# Fitting a minibinder to a response regulator

How can a small helical protein grip a surface that mixes nonpolar patches with polar and charged side chains? Covering nonpolar groups releases water favorably, but polar groups that lose their water need new partners. Our target is a response regulator transcription factor from Actinomycetes, possibly a single domain of it.

Target sequence: MEHLDSGGGLGLSTRDLAVLGMLASGADIAQIASALNYSGRTIKNIIHGITNTLGVNNRTQAVAYVVRAGLL

Starting binder, 77 residues: PMSFIDIIKKLLRKYGKYPKLKKVIKKYLPLLEKNKNSIEAQADIMIAFFDELQALAKKDPEIAELLKQIEAVFDSQ

Here is the predicted structure of the unmutated complex.
Amino acid sequence: MEHLDSGGGLGLSTRDLAVLGMLASGADIAQIASALNYSGRTIKNIIHGITNTLGVNNRTQAVAYVVRAGLL
Amino acid sequence: PMSFIDIIKKLLRKYGKYPKLKKVIKKYLPLLEKNKNSIEAQADIMIAFFDELQALAKKDPEIAELLKQIEAVFDSQ
């Protein structure tokens, strides 16, 4: 069975996918930070890391690509 | 909280005075609204939208500069 730890072939961690799933559901930074018990700054840094890993320019592109890839 | 539809509506409000951008935004917004119940369809539509914006930016330096600002809007949600 496929594991969910690495985000398939995209190089994303389980934490990254959790953040993206909440973004896809319409959560803002404060809501994600509260849900994961992080600061807003930490969530912004995680999102920046996601965009770099995917080679996209913003979080909206990141969500779209991961949805298309079936990882959400 | 901003969905894909809310983001595109924000772009229309902020950049709708630029005819080439307005045309592209107005092409894709109805497609998103028609597919509001399918995140998968919306993702495909958004990717096509980003591709068309990028193609415009390759042809028009003013659009290329605006795209940098637009990308910051996509990151400010």

All structures and binding changes here are computed, and none is confirmed by measurement. Each variant makes substitutions in the template, the best binder so far, and is compared with it.

## 1. Ser3Trp/Glu71Asn

With Ser3Trp/Glu71Asn included, the binder is predicted to outbind the template. In helix 1, Ser3 has no steady contact, whereas tryptophan lays its ring against target Thr60 and Val63. In helix 4, Glu71 only grazes target Asn57 and Asn58, whereas asparagine hydrogen-bonds to Asn58. Binder Pro1 leaves target Gly26. Either substitution could supply the gain, and both are carried forward.

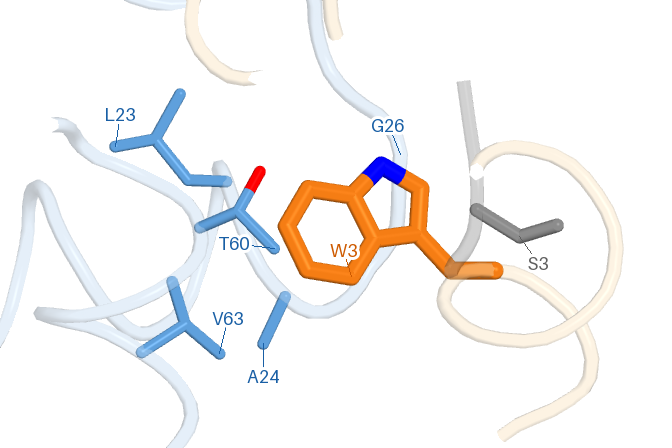
Ser3Trp near target Thr60 and Val63, with the old side chain gray, the new one orange and target residues blue. Each close-up shows one of several predicted models, with close polar atoms joined by dashes; some don't hold up in repeat predictions, and the text doesn't count them.

## 2. Asp75Asn

All told, the Asp75Asn variant is expected to bind more weakly. Asp75, in the binder's terminal loop, forms a salt bridge and backbone hydrogen bonds with target Arg59. Neutral asparagine loses these and bonds to the target's Asn57 backbone, while binder Phe74 loses a hydrogen bond to target Thr60. This template probably relies on Asp75 to anchor the loop, and the aspartate stays.

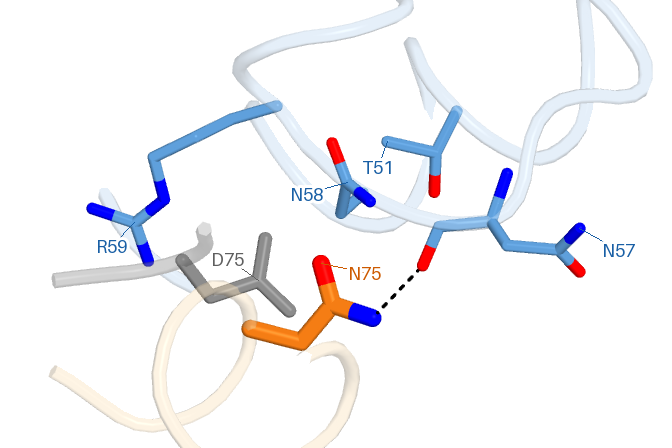
Asp75Asn near target Asn57, Asn58 and Arg59, with the old binder laid onto the new pose.

## 3. Ala43Ile

According to the model, Ala43Ile greatly decreases binding. Ala43, in helix 3, nestles against target Ala64 and Val67. With isoleucine, no reliable bound arrangement emerges. The likely reason is that a branched side chain cannot fit where a methyl group suffices, and alanine is kept.

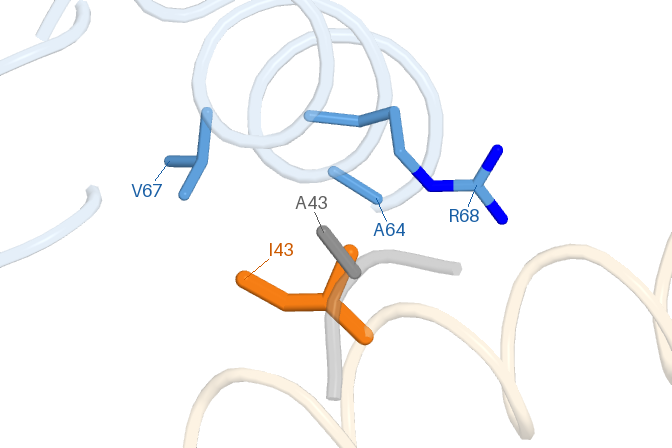
Ala43Ile beside target Ala64, Val67 and Arg68.

## 4. Pro1Ser

Given Pro1Ser, the binder is predicted to outbind the template. Both residues merely brush target Ala24 from the start of the chain, so local contacts do not explain the gain. At the other end, binder Gln77 picks up contact with target Asp28. Ser1 joins the template.

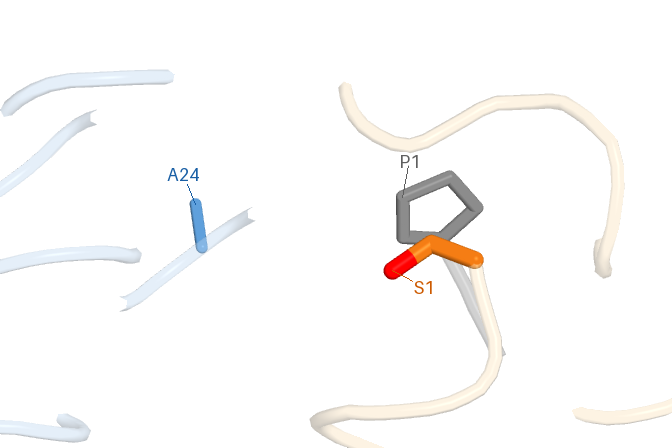
Pro1Ser near target Ala24.

## 5. Phe50Glu

Overall, the Phe50Glu variant binds far more weakly in the prediction. Phe50, in helix 3, covers target Thr60 and Gln61, and the glutamate variant cannot be placed on the target with confidence. Replacing a broad ring with a charge that is costly to bury plausibly undermines the interface. Phenylalanine remains.

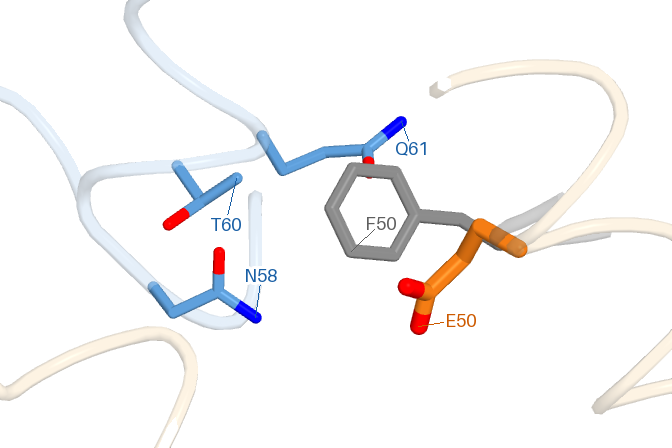
Phe50Glu beside target Asn58, Thr60 and Gln61.

## 6. Phe74Asp

In the model, Phe74Asp greatly increases binding. Phe74, in the terminal loop, rests on target Asn58 and Thr60 and hydrogen-bonds to Thr60 through its backbone. Aspartate touches Asn58 and Arg59 instead, taking over the salt bridge and a hydrogen bond to the Arg59 backbone from binder Asp75. Binder Phe50 also reaches target Asn58.

Because the salt bridge only changes hands, the gain may come from removing a bulky ring from this polar corner. Asp74 is carried forward.

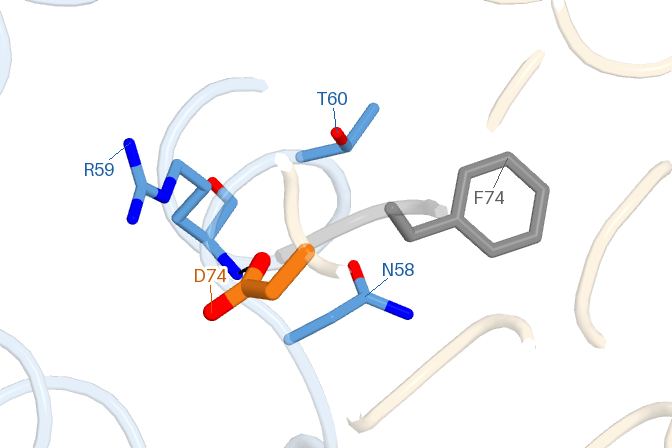
Phe74Asp beside target Asn58, Arg59 and Thr60.

## 7. Glu40Leu

With Glu40Leu, the binder is expected to track the template closely. Glu40, in helix 3, skims target Val67, while leucine leans on target Arg68. This contact may be too peripheral to matter, and the template is unchanged.

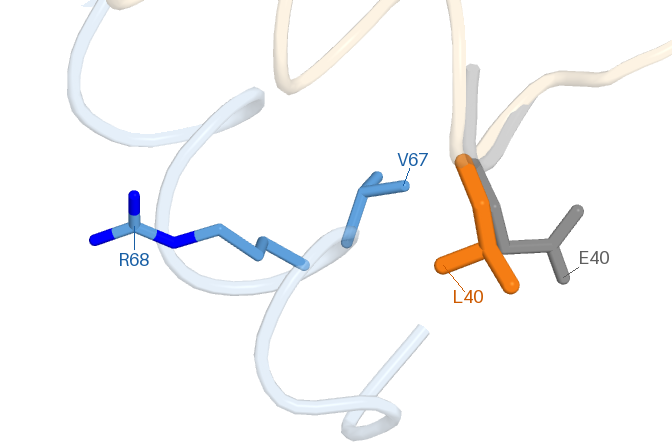
Glu40Leu near target Val67 and Arg68.

## 8. Lys34Ala

On balance, the Lys34Ala variant is predicted to bind much like the template. Neither residue contacts the target steadily from helix 2. Binder Asp75 loses its backbone hydrogen bond to target Arg59 without evident cost. Lysine stays.

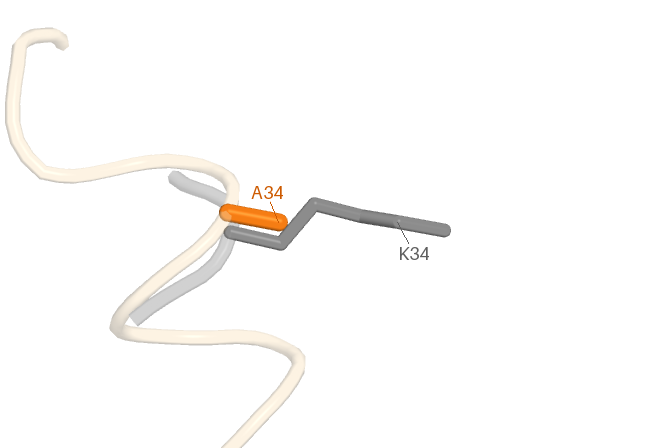
Lys34Ala, with no target residue close enough to be drawn.

## 9. Lys14Glu/Ile39Leu

According to the model, Lys14Glu/Ile39Leu leaves binding about the same. Position 14, in helix 1, stays clear of the target with either charge. In helix 3, leucine meets target Val67 as isoleucine does, a conservative nonpolar exchange. The binder's terminal loop loses some contact with target Arg59. Neither substitution is kept.

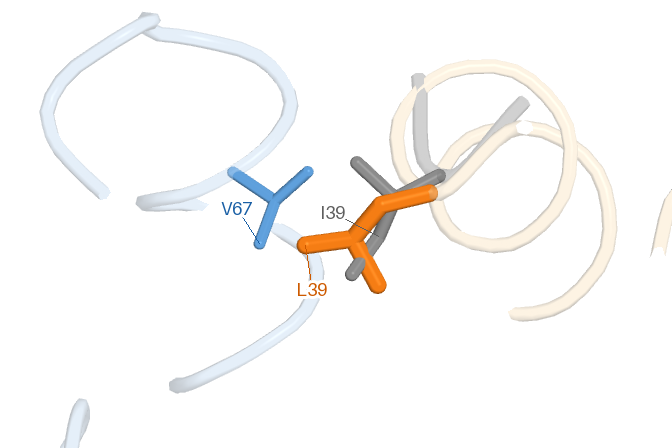
Ile39Leu beside target Val67.

## 10. Asp75Asn

With Asp75Asn in the present template, predicted binding stays about level. Asparagine keeps the aspartate's backbone hydrogen bond to target Arg59, touches target Asn58 and bonds to the Asn57 and Arg59 backbones. Binder Asp74 loses some packing against Arg59.

Unlike in variant 2, Asp74 now supplies a negative charge, which probably makes the one at 75 dispensable. A substitution's effect depends on its neighbors. The template retains Asp75.

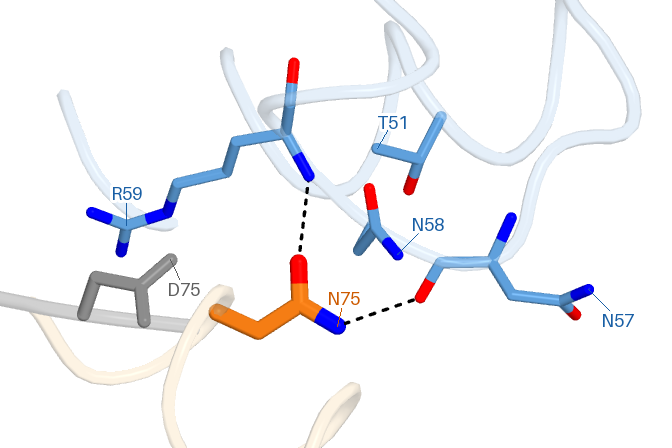
Asp75Asn near target Asn57, Asn58 and Arg59, with the old binder superimposed on the new pose.

## 11. Asp44Ser

All told, the Asp44Ser variant is expected to bind about equally well. From helix 3, both residues only graze target Arg68. A nearby opposite charge evidently need not contribute much, and the substitution is not adopted.

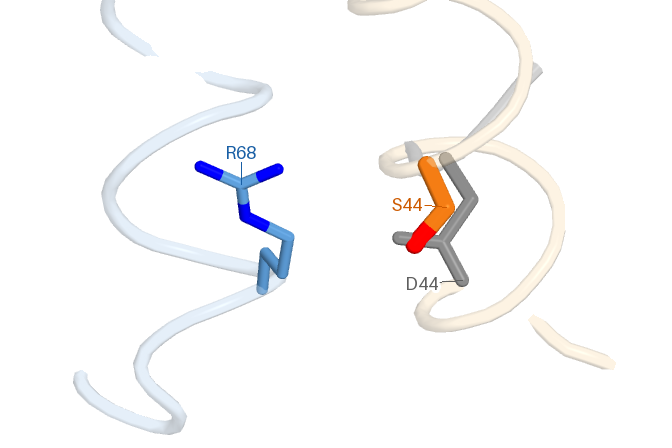
Asp44Ser near target Arg68.

## 12. Ile47Met/Phe50Trp

In the model, Ile47Met/Phe50Trp sharply decreases binding. Ile47, in helix 3, packs against target Ala64, Tyr65 and Arg68, and methionine loses Tyr65. Tryptophan touches target Asn58, Thr60 and Gln61, just as Phe50 does. Binder Trp3 reaches target Arg59 and binder Asp44 pairs with target Arg68, but binder Asp74 loses its salt bridge.

Altered shapes may disturb a close fit, although neither substitution can be blamed separately. Both are discarded.

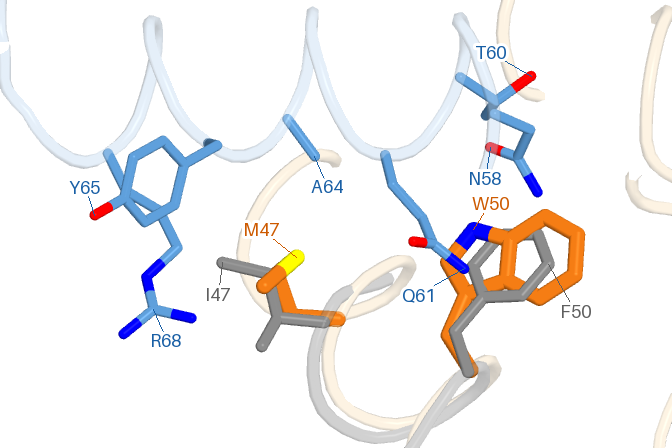
Ile47Met/Phe50Trp against target Asn58, Thr60, Gln61, Ala64, Tyr65 and Arg68.

## 13. Glu40Arg

Carrying Glu40Arg, the binder is predicted to stay close to the template. Arginine packs against target Val67, which glutamate only skims, and hydrogen-bonds to its backbone. At an exposed edge, such a bond may simply replace one to water. Glu40 stays.

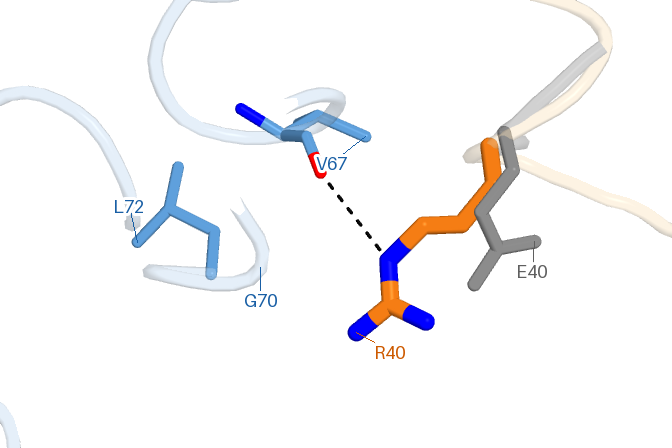
Glu40Arg near target Val67, Gly70 and Leu72.

## 14. Glu40Tyr

Overall, the Glu40Tyr variant shows little computed change in binding. The ring contacts target Val67 more fully than glutamate does, and binder Ala43 reaches target Arg68, while binder Asp74 loses its salt bridge. Position 40 appears to tolerate very different chemistries without rewarding them. The template stands.

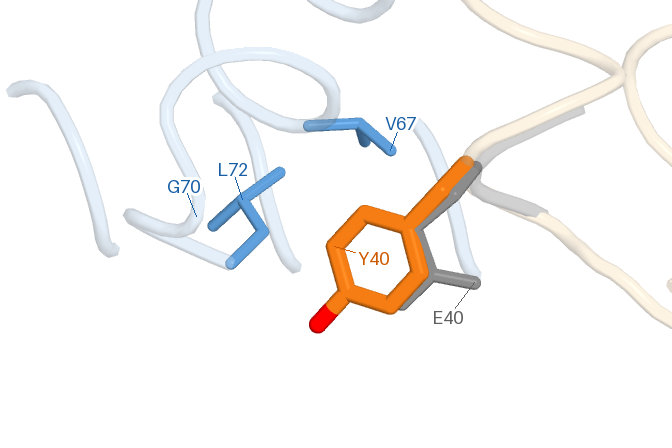
Glu40Tyr near target Val67, Gly70 and Leu72.

## 15. Asp6Glu/Ile47Asp

According to the model, Asp6Glu/Ile47Asp greatly decreases binding. Position 6, in helix 1, has no steady contact either way. Asp47 gives up isoleucine's packing on target Ala64 and Tyr65 and forms a salt bridge with target Arg68. Binder Asp44 does likewise, while binder Asp74 loses its bridge to target Arg59.

Position 47 is the likelier cause, though it is not isolated, and the new ion pairs apparently cannot replace nonpolar packing. Neither substitution is retained.

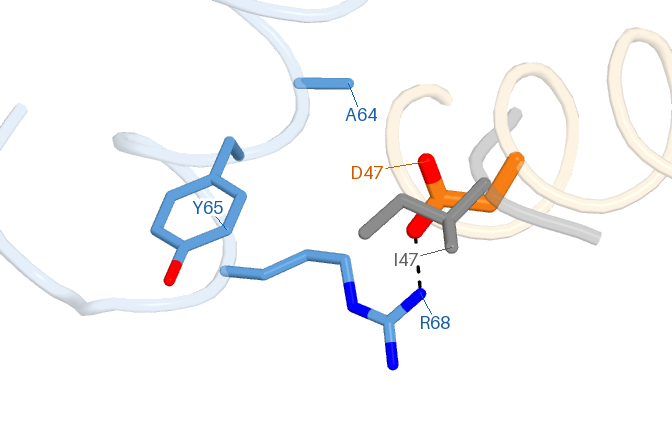
Ile47Asp beside target Ala64, Tyr65 and Arg68.

## 16. Gln77Leu

With Gln77Leu, the binder is expected to match the template closely. The terminal glutamine has no steady contact in this template, and leucine only brushes target Arg59. Binder Asp74 loses its salt bridge, which suggests that this pairing is not essential. Glutamine is kept.

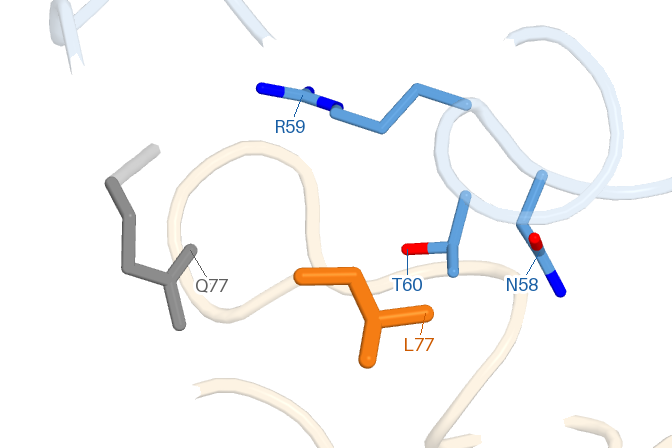
Gln77Leu near target Asn58, Arg59 and Thr60, with the old binder laid onto the new pose.

## 17. Asp74Leu

On balance, the Asp74Leu variant is predicted to bind about as well as the template. Leucine trades the aspartate's bonds with target Arg59 for contacts like those of Phe74, packing on target Asn58 and Thr60 and bonding to Thr60 through its backbone. Binder Asp75 resumes the salt bridge, and binder Phe50 leaves Asn58.

Position 74 therefore need not be charged, and the gain in variant 6 more plausibly reflects removal of the ring. Asp74 stays.

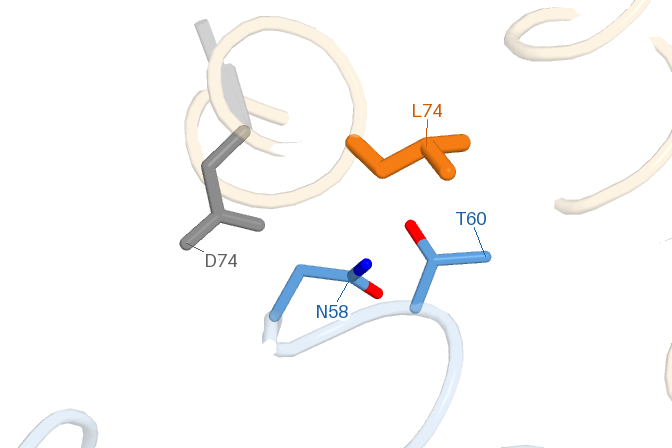
Asp74Leu beside target Asn58 and Thr60, with the old binder overlaid on the new pose.

## 18. Phe50Leu/Asp75Glu

In the model, Phe50Leu/Asp75Glu strongly decreases binding. Leucine keeps phenylalanine's contact with target Gln61 but misses Asn58 and Thr60. Glu75 preserves the backbone hydrogen bond to target Arg59, while binder Asn71 loses its packing on target Asn57. Reduced coverage at position 50 is the likelier explanation, but the pair cannot be separated. Both are discarded.

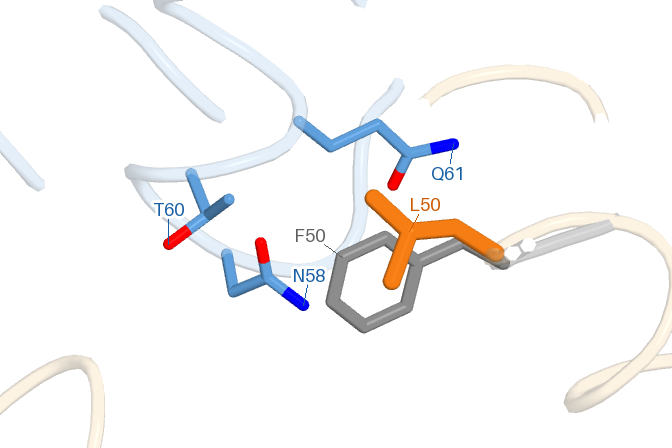
Phe50Leu beside target Asn58, Thr60 and Gln61.

## What this target wants

The best design is variant 6, which carries Pro1Ser/Ser3Trp/Glu71Asn/Phe74Asp and is predicted to bind far more strongly than the starting binder.

Final binder: SMWFIDIIKKLLRKYGKYPKLKKVIKKYLPLLEKNKNSIEAQADIMIAFFDELQALAKKDPEIAELLKQINAVDDSQ

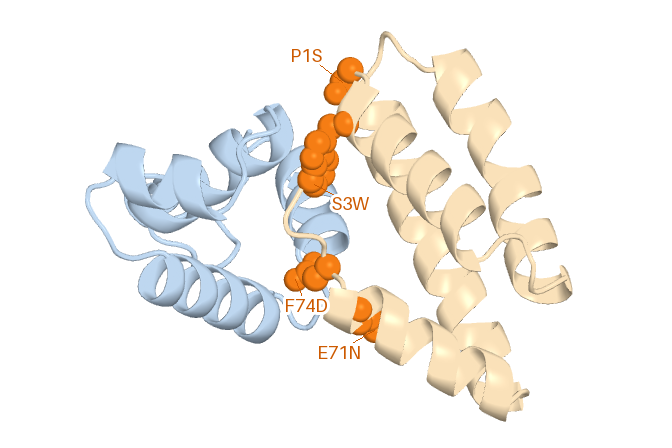
The whole final complex, with the target pale blue, the binder pale orange and the side chains that differ from the start as orange spheres.

The predictions favor a closely fitted nonpolar face on the target helix running from Arg59 to Arg68. From binder helix 1, Trp3, Phe4 and Ile7 cover target Thr60, and Trp3 also packs on target Leu23, Ala24 and Val63 and hydrogen-bonds to the Leu23 backbone. Binder helix 3 does best with an aliphatic residue at 39, a small alanine at 43, isoleucine at 47 and phenylalanine at 50.

At the polar end, the favored design pairs binder Asn71 with target Asn58 and offers target Arg59 an aspartate from position 74 or 75. Serine is preferred to proline at binder position 1, for unclear reasons.

The predictions argue against bulk at binder position 43, phenylalanine at 74, and acidic or differently shaped residues at 47 and 50, although most of those last changes come in pairs. Extra contacts from peripheral positions such as 40 bring no computed advantage.